# Nanobody substitutions against a TIGR02301 family protein from Hyphomicrobiales

Target sequence: MTRANRLRYVFAAALCLAVTTPATAQTVQPPYEARLIRLSEIVGSVHYLRTLCLKTDEGWRTKMQALIDLEATDPERRARFVAAFNKGYRSFASVHRKCNTVAIEAEELYRKQGLELASEIIARYGN

Starting nanobody, numbered sequentially: QVQLVESGGGLVQPGGSLRLSCAASGFTSDDDISGWFRQDPGKEREFVAALSWEGVPIAYADSVKGRFTISRDNAKNTLYLQMNNPKPEDTAVYYCARTADYISPGKPSTYDYWGQGTQVTVSS

Structure prediction before any mutation:
Amino acid sequence: MTRANRLRYVFAAALCLAVTTPATAQTVQPPYEARLIRLSEIVGSVHYLRTLCLKTDEGWRTKMQALIDLEATDPERRARFVAAFNKGYRSFASVHRKCNTVAIEAEELYRKQGLELASEIIARYGN
Amino acid sequence: QVQLVESGGGLVQPGGSLRLSCAASGFTSDDDISGWFRQDPGKEREFVAALSWEGVPIAYADSVKGRFTISRDNAKNTLYLQMNNPKPEDTAVYYCARTADYISPGKPSTYDYWGQGTQVTVSS
């Protein structure tokens, strides 16, 4: 197994600003971008599972909306968050139509993963 | 060729009920969010309710919670808004709309398709 293709990321110091791509990479996304995209996907899954099993998502969707309203004013970047959210939602909506033990366990797992990822983003890239 | 057509608007008494319908045709995707919005003259469109593609209500405006119900008839490809106990402030033109944006179903700017609207007037 070879890991021949790596993208390198560069961050501006002191602020959560966009980073420039290294000359040797084709296109570089900030490391927090990949994590933010994954977070959007997780929140999509959590939103569906909580709506299915608890009849309310308790603000997970609207918190994600508030985040992208602040972070993703560029339409193309916003579309990537929406696509990720929709993917997470559909991954469970297409398979789980009724609340059962598997759906409850999935909600707990994804909720914990989402909280851990959010904390990691803040600790590494927040200021 | 895609089309959303509202119907069922009209005059209703406070405390009565009215059901709005939205017939959809020409859409190649069936996994959009469906929404109802309303608008007073000279104002921006106000969110009312949103329904997921699998037929689950996902959001209601606070002003209509407990009084309005969004639903769909799977067989007829028709979206509904059941308006129970309407108030004079519910008087508006009502629009149905569709969006692929699952995050922000309450924002009119995310909706790509709109109907022509149907007038609802609640007498005072």

Every structure and every effect on binding described here was computed, not measured.

## Trial 1: I103A

Binder Ile103, in CDR3, packed against the target's Met64, Gln65, Ile68, Val82 and Phe85, and its backbone hydrogen-bonded to Arg61. Alanine was predicted to weaken binding severely, leaving no reliable pose. A methyl group probably could not fill this largely hydrophobic pocket.

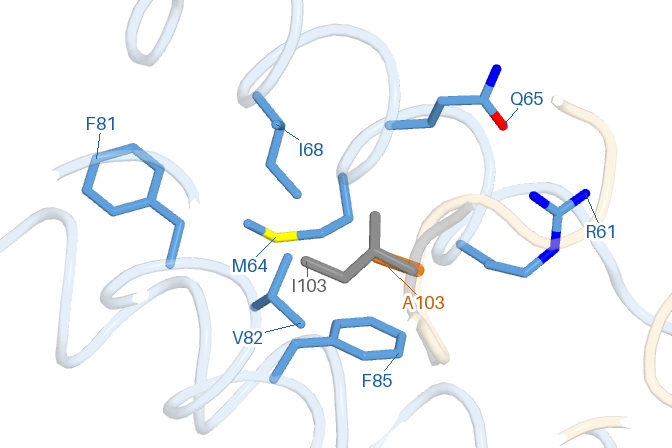
I103A near target Met64, Ile68 and Phe85, with the old side chain gray, the new one orange and target residues blue. Here and below, any dashes link polar atoms that lie close in one sampled model; the text follows the consensus of the predictions, so the two can differ.

## Trial 2: I58T+Y102I

Binder Ile58 only grazed the target, whereas Tyr102 lay against target Phe85, Asn86, Tyr89 and Arg90, hydrogen-bonding to Arg90 and, through its backbone, to Asn86. The pair was expected to reduce affinity sharply. No dependable pose emerged. Losing the ring was the likelier cause, though the two substitutions were not separated.

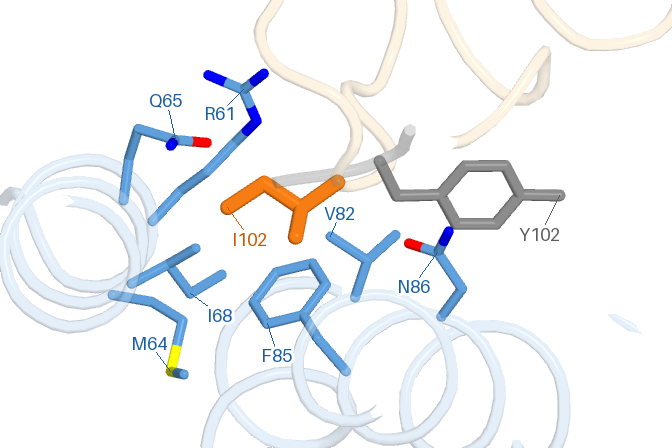
Y102I with target Val82, Phe85 and Asn86.

## Trial 3: Y102D

Here binder Tyr102, with the same contacts, was replaced alone. Predicted binding was far weaker, and the nanobody could not be placed with confidence. Aspartate might seem a match for target Arg90, but it presumably could not replace the ring's broad packing.

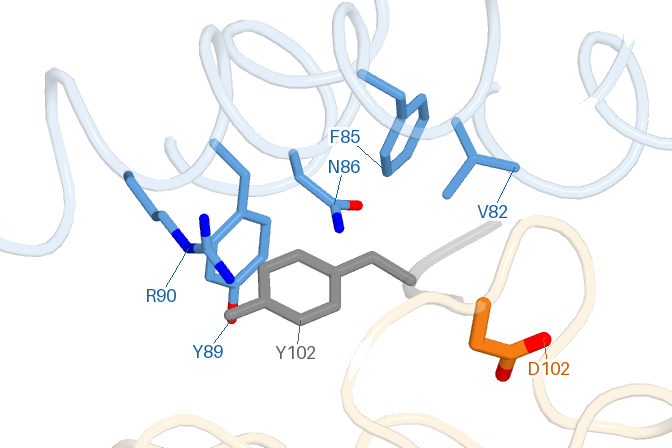
Y102D overlaid on the earlier pose, with target Phe85, Tyr89 and Arg90.

## Trial 4: S104T

Binder Ser104 rested on target Gln65 and hydrogen-bonded to Arg78. Threonine was predicted to weaken binding. It kept both interactions, so the contacts did not explain the loss.

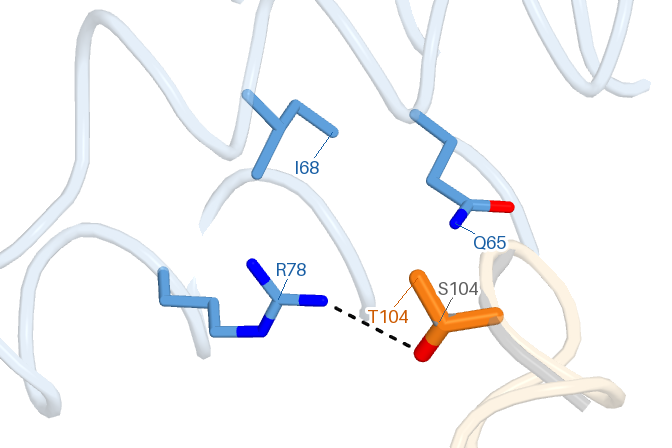
S104T with target Gln65, Ile68 and Arg78.

## Trial 5: E54D+I103L

Binder Glu54, in CDR2, packed on and hydrogen-bonded to target Tyr89, while Ile103 filled the hydrophobic pocket. Together the substitutions were expected to enhance affinity, and this variant became the current lead.

Asp54 kept the hydrogen bond without the packing, Leu103 retained all of isoleucine's contacts, and binder Trp53 gained packing on target Ala93. A shorter acid may have let CDR2 settle closer, or leucine may have fitted better; neither was tested alone.

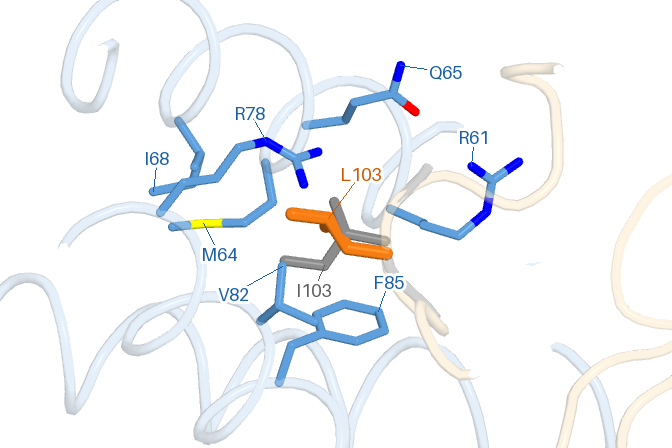
I103L with target Met64, Ile68, Val82 and Phe85.

## Trial 6: G106N

Binder Gly106 had no lasting contact with the target. Asparagine was predicted to strengthen binding and was carried into the current lead. Its new hydrogen bond to target Gln65 suggested that a side chain here could reach helix surface that glycine left unused.

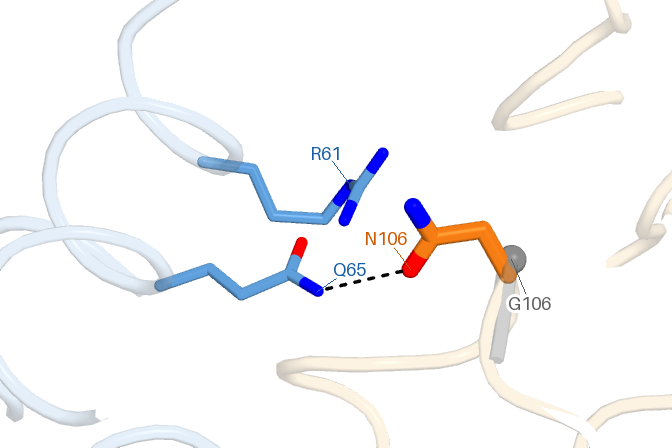
G106N with target Arg61 and Gln65.

## Trial 7: K107R

Binder Lys107 formed a salt bridge with target Asp69, close to the like charge of Arg78. With arginine, expected affinity was essentially unchanged, so lysine stayed. Arg107 added packing on target Gln65, to which binder Ser104 now hydrogen-bonded. Both the salt bridge and the nearby like charge remained, perhaps explaining why the two bases performed alike.

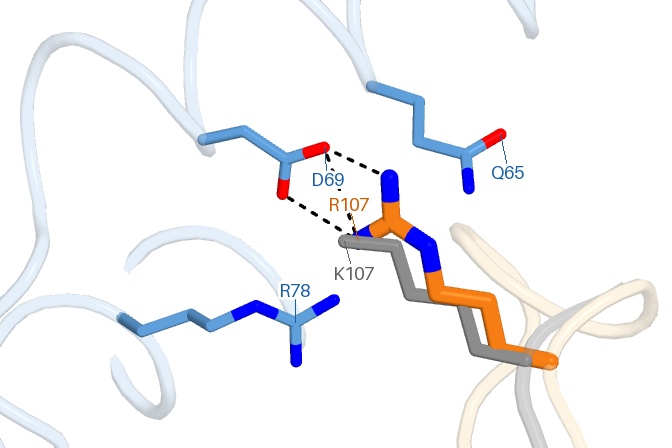
K107R with target Gln65, Asp69 and Arg78.

## Trial 8: D31N+D54L+S104V

Binder Asp31, in CDR1, paired with target Arg90, Asp54 hydrogen-bonded to Tyr89, and Ser104 touched Gln65 and Arg78. Predicted binding stayed about the same, and the current lead was retained.

All three positions lost their polar bonds, although Val104 still packed on target Gln65. Binder Ser52, Ala100 and Asp101 also lost contacts. In exchange, Leu54 packed on target Tyr48, Thr51 and Leu52, binder Trp53 engaged target Tyr48 and Tyr89, and binder Asp30 paired with target Arg97. Gains and losses apparently cancelled.

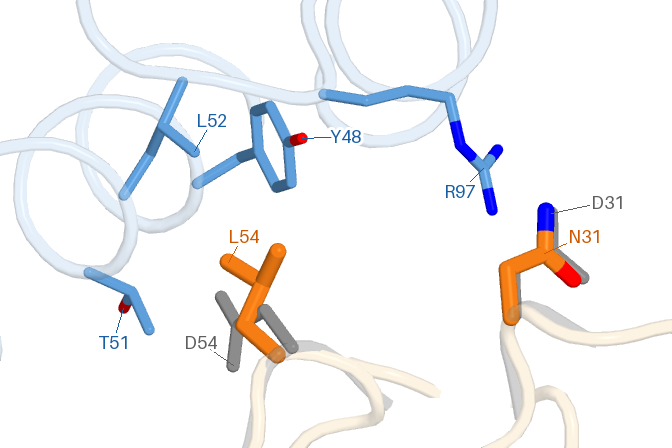
D54L and D31N, with the old binder overlaid on the new pose and target Tyr48, Thr51, Leu52 and Arg97 drawn.

## Trial 9: W53E+D54E+N106Y

Binder Trp53 packed on target Ala93, while Asp54 and Asn106 hydrogen-bonded to target Tyr89 and Gln65, respectively. The combination was predicted to weaken binding greatly.

Glu54 gained a salt bridge with target Arg97, and Tyr106 packed on and hydrogen-bonded to Arg61. However, Glu53 hardly reached the target, and binder Ser52 and Val56 lost their holds on target Tyr89 and Thr51. Loosened CDR2 packing plausibly outweighed the new bonds.

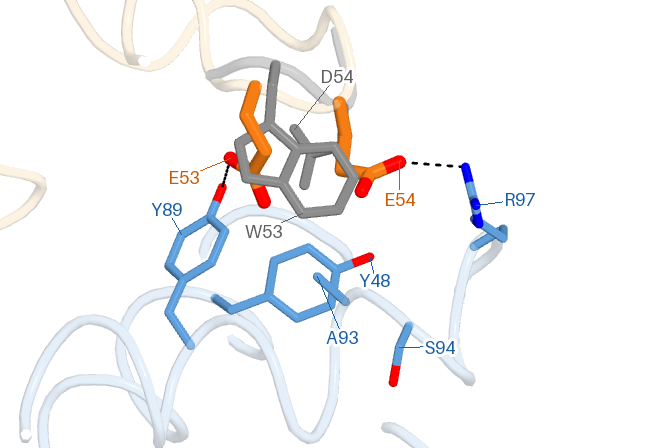
D54E and W53E with target Tyr89, Ala93 and Arg97.

## Trial 10: I58L+D101T+Y102R

Binder Ile58 made only glancing contacts, Asp101 packed on target Val82, and Tyr102 covered the patch from Phe85 to Arg90. Expected affinity fell steeply, with no trustworthy pose. Arginine would have removed the ring and put a positive charge beside target Arg90, though the other substitutions may have contributed.

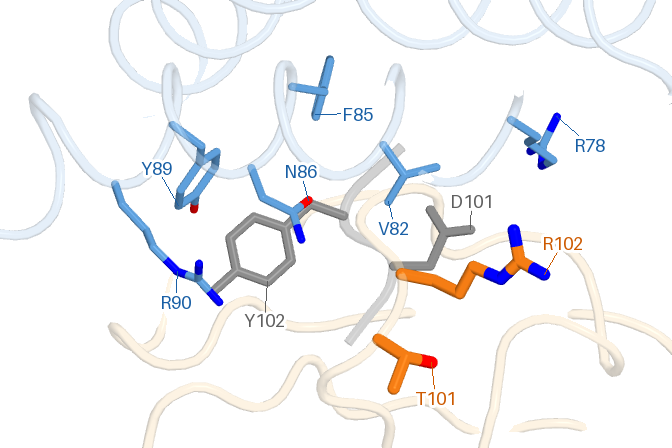
Y102R and D101T overlaid on the earlier pose, with target Val82, Phe85 and Arg90.

## Trial 11: V56D

Binder Val56 packed against target Thr51. Aspartate was predicted to weaken binding drastically. It merely brushed target Tyr48, and binder Ser52 and Asp54 both lost their hydrogen bonds to target Tyr89. A charge on this fairly nonpolar surface probably displaced the surrounding loop.

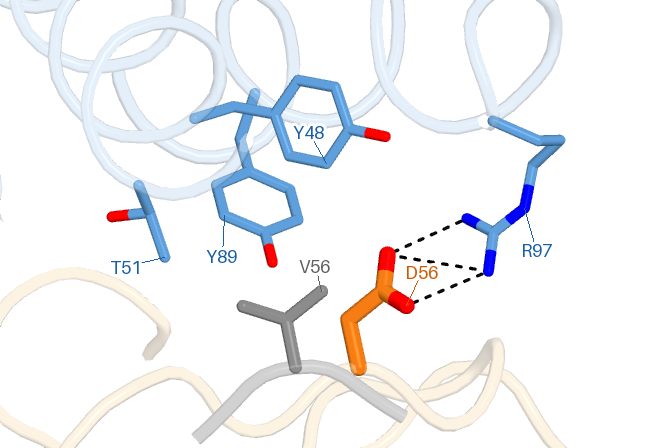
V56D with target Tyr48, Thr51 and Tyr89.

## Trial 12: S52Y+P57S+N106Y

Binder Ser52 hydrogen-bonded to target Tyr89, Pro57 scarcely reached Thr51, and Asn106 hydrogen-bonded to Gln65. This set was expected to enhance affinity, and all three substitutions entered the current lead.

Tyr52 packed on target His47 and Tyr89, Ser57 packed on and hydrogen-bonded to Tyr89, and Tyr106 lay against Arg61. Binder Asp54 regained packing on target Tyr89, and binder Val56 reached target Tyr48 and Leu52. Tighter CDR2 packing was a likely reason, but no single substitution could be credited. N106Y had also appeared in trial 9, so it did not guarantee a gain.

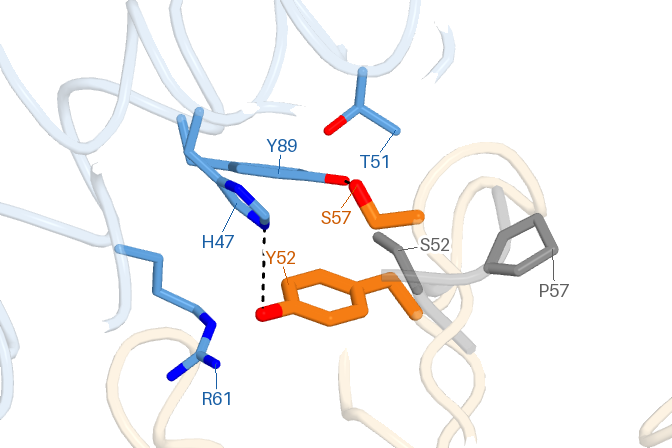
S52Y and P57S with target His47, Thr51 and Tyr89.

## Trial 13: Y52E+Y102D

Binder Tyr52 touched target His47 and Tyr89, and Tyr102 met Tyr89 along with Phe85, Asn86 and Arg90. Two acids in their place were predicted to weaken binding severely, and no convincing pose remained. Y102D alone had done as much earlier, so little could be learned about Glu52.

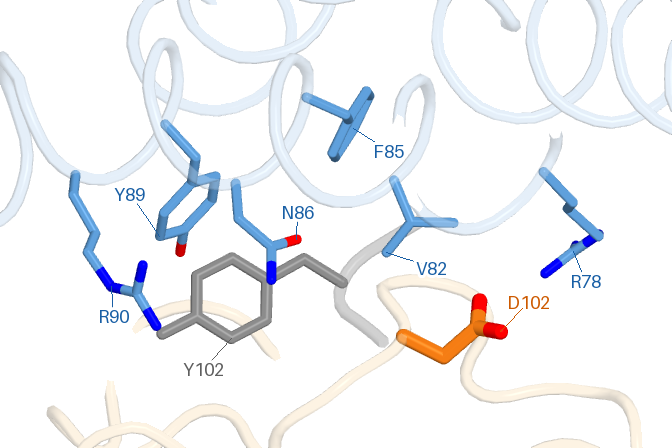
Y102D overlaid on the earlier pose, with target Phe85, Tyr89 and Arg90.

## Trial 14: Y52F+D101L

Binder Tyr52 packed on target His47 and Tyr89, while Asp101 touched Val82 and formed a salt bridge with Arg78. A large drop in affinity was expected, and the pose became uncertain. Since phenylalanine kept the ring, losing the salt bridge seemed the likelier cause, although the missing hydroxyl could also have mattered.

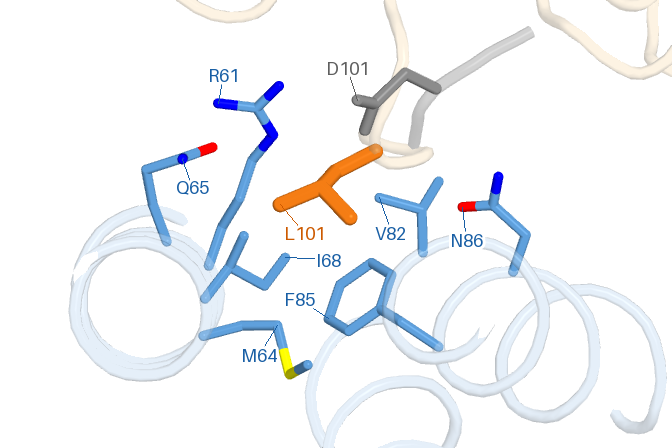
D101L with target Val82, Phe85 and Asn86.

## Trial 15: Y52K+K107E+T110W

Binder Tyr52 sat against target His47 and Tyr89, Lys107 paired with Asp69, and Thr110 skimmed Arg78. The trio was predicted to weaken binding greatly and gave no reliable pose. Lost aromatic packing, repulsion between Glu107 and target Asp69, or the bulk of tryptophan could each have been responsible.

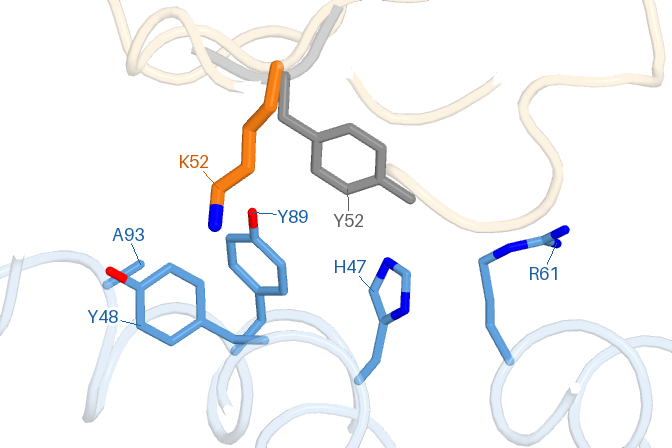
Y52K overlaid on the earlier pose, with target His47, Tyr48 and Tyr89.

## Trial 16: S104H+T110Q

Binder Ser104 packed on target Gln65 and hydrogen-bonded to Arg78, which Thr110 only just reached. These substitutions were expected to reduce affinity markedly.

His104 kept the packing but hydrogen-bonded to target Asp69 instead, and Gln110 remained peripheral. Binder Lys107 was no longer near target Arg78, but binder Asp101 lost its salt bridge to that residue. The larger side chains may have disturbed the polar network around it.

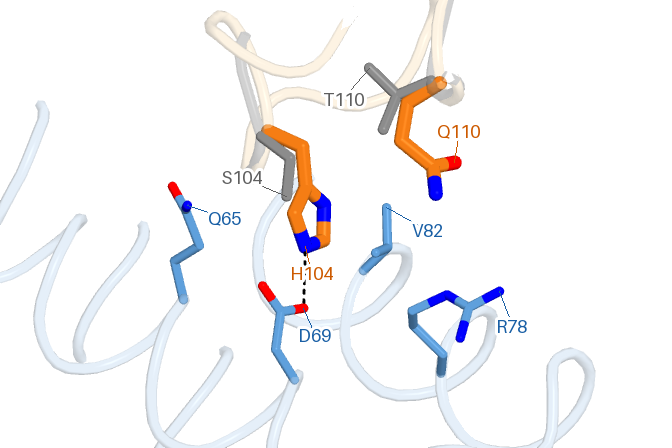
S104H and T110Q, with the old binder overlaid on the new pose and target Gln65, Asp69 and Arg78 drawn.

## Trial 17: Y102H+L103P

Binder Tyr102 and Leu103 covered the target's aromatic patch and hydrophobic pocket, with backbone hydrogen bonds to Asn86 and Arg61. Predicted binding weakened dramatically, and no credible pose was found. Histidine offered a smaller, more polar ring, and proline probably both underfilled the pocket and distorted the backbone.

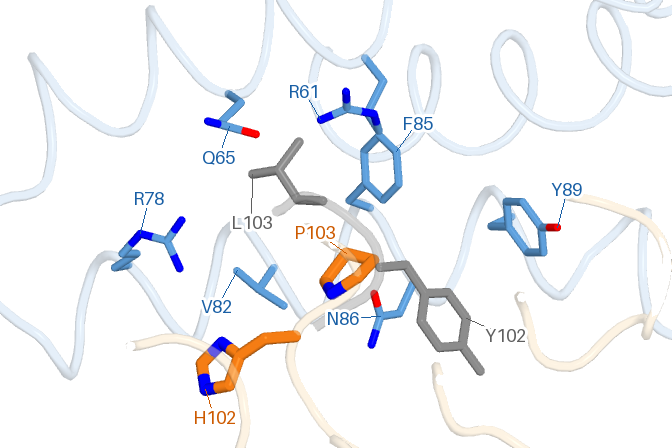
L103P and Y102H overlaid on the earlier pose, with target Arg61, Val82, Phe85 and Tyr89.

## The final design and what the target wants

The best design came from trial 12 and differed from the start by S52Y+E54D+P57S+I103L+G106Y. It had a confidently modelled interface and was predicted to bind far more strongly than the starting nanobody.

Final sequence: QVQLVESGGGLVQPGGSLRLSCAASGFTSDDDISGWFRQDPGKEREFVAALYWDGVSIAYADSVKGRFTISRDNAKNTLYLQMNNPKPEDTAVYYCARTADYLSPYKPSTYDYWGQGTQVTVSS

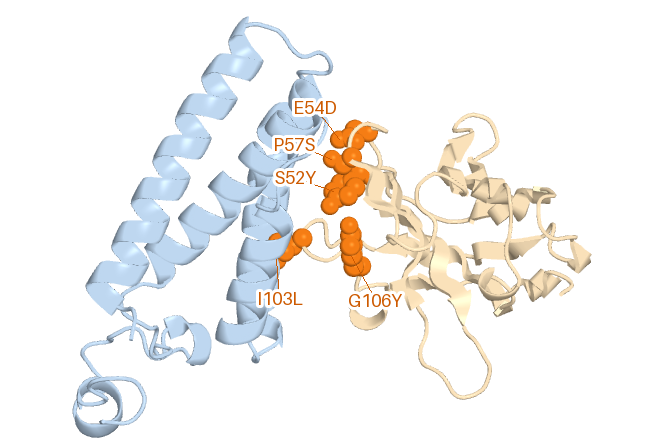
The final complex, with the target pale blue, the binder pale orange and side chains that differ from the start as orange spheres.

The predictions favored two anchors in CDR3: tyrosine at binder position 102, against target Phe85, Asn86, Tyr89 and Arg90, and leucine or isoleucine at 103, in the pocket lined by target Met64, Ile68, Val82 and Phe85. Around them, they favored keeping Asp101 and the small Ser104 facing target Arg78, and lysine or arginine at 107 facing target Asp69. At 106, asparagine beat glycine, while tyrosine was supported only in combination.

In CDR2, the predictions favored close packing, with binder Tyr52, Trp53, Asp54 and Ser57 gathered around target Tyr89 and a nonpolar Val56 against target Tyr48, Thr51 and Leu52. The clearest things to avoid were alanine at 103, aspartate at 56 or 102, and threonine at 104. Extra polar bonds did not reliably raise predicted affinity, especially when packing was lost along the way.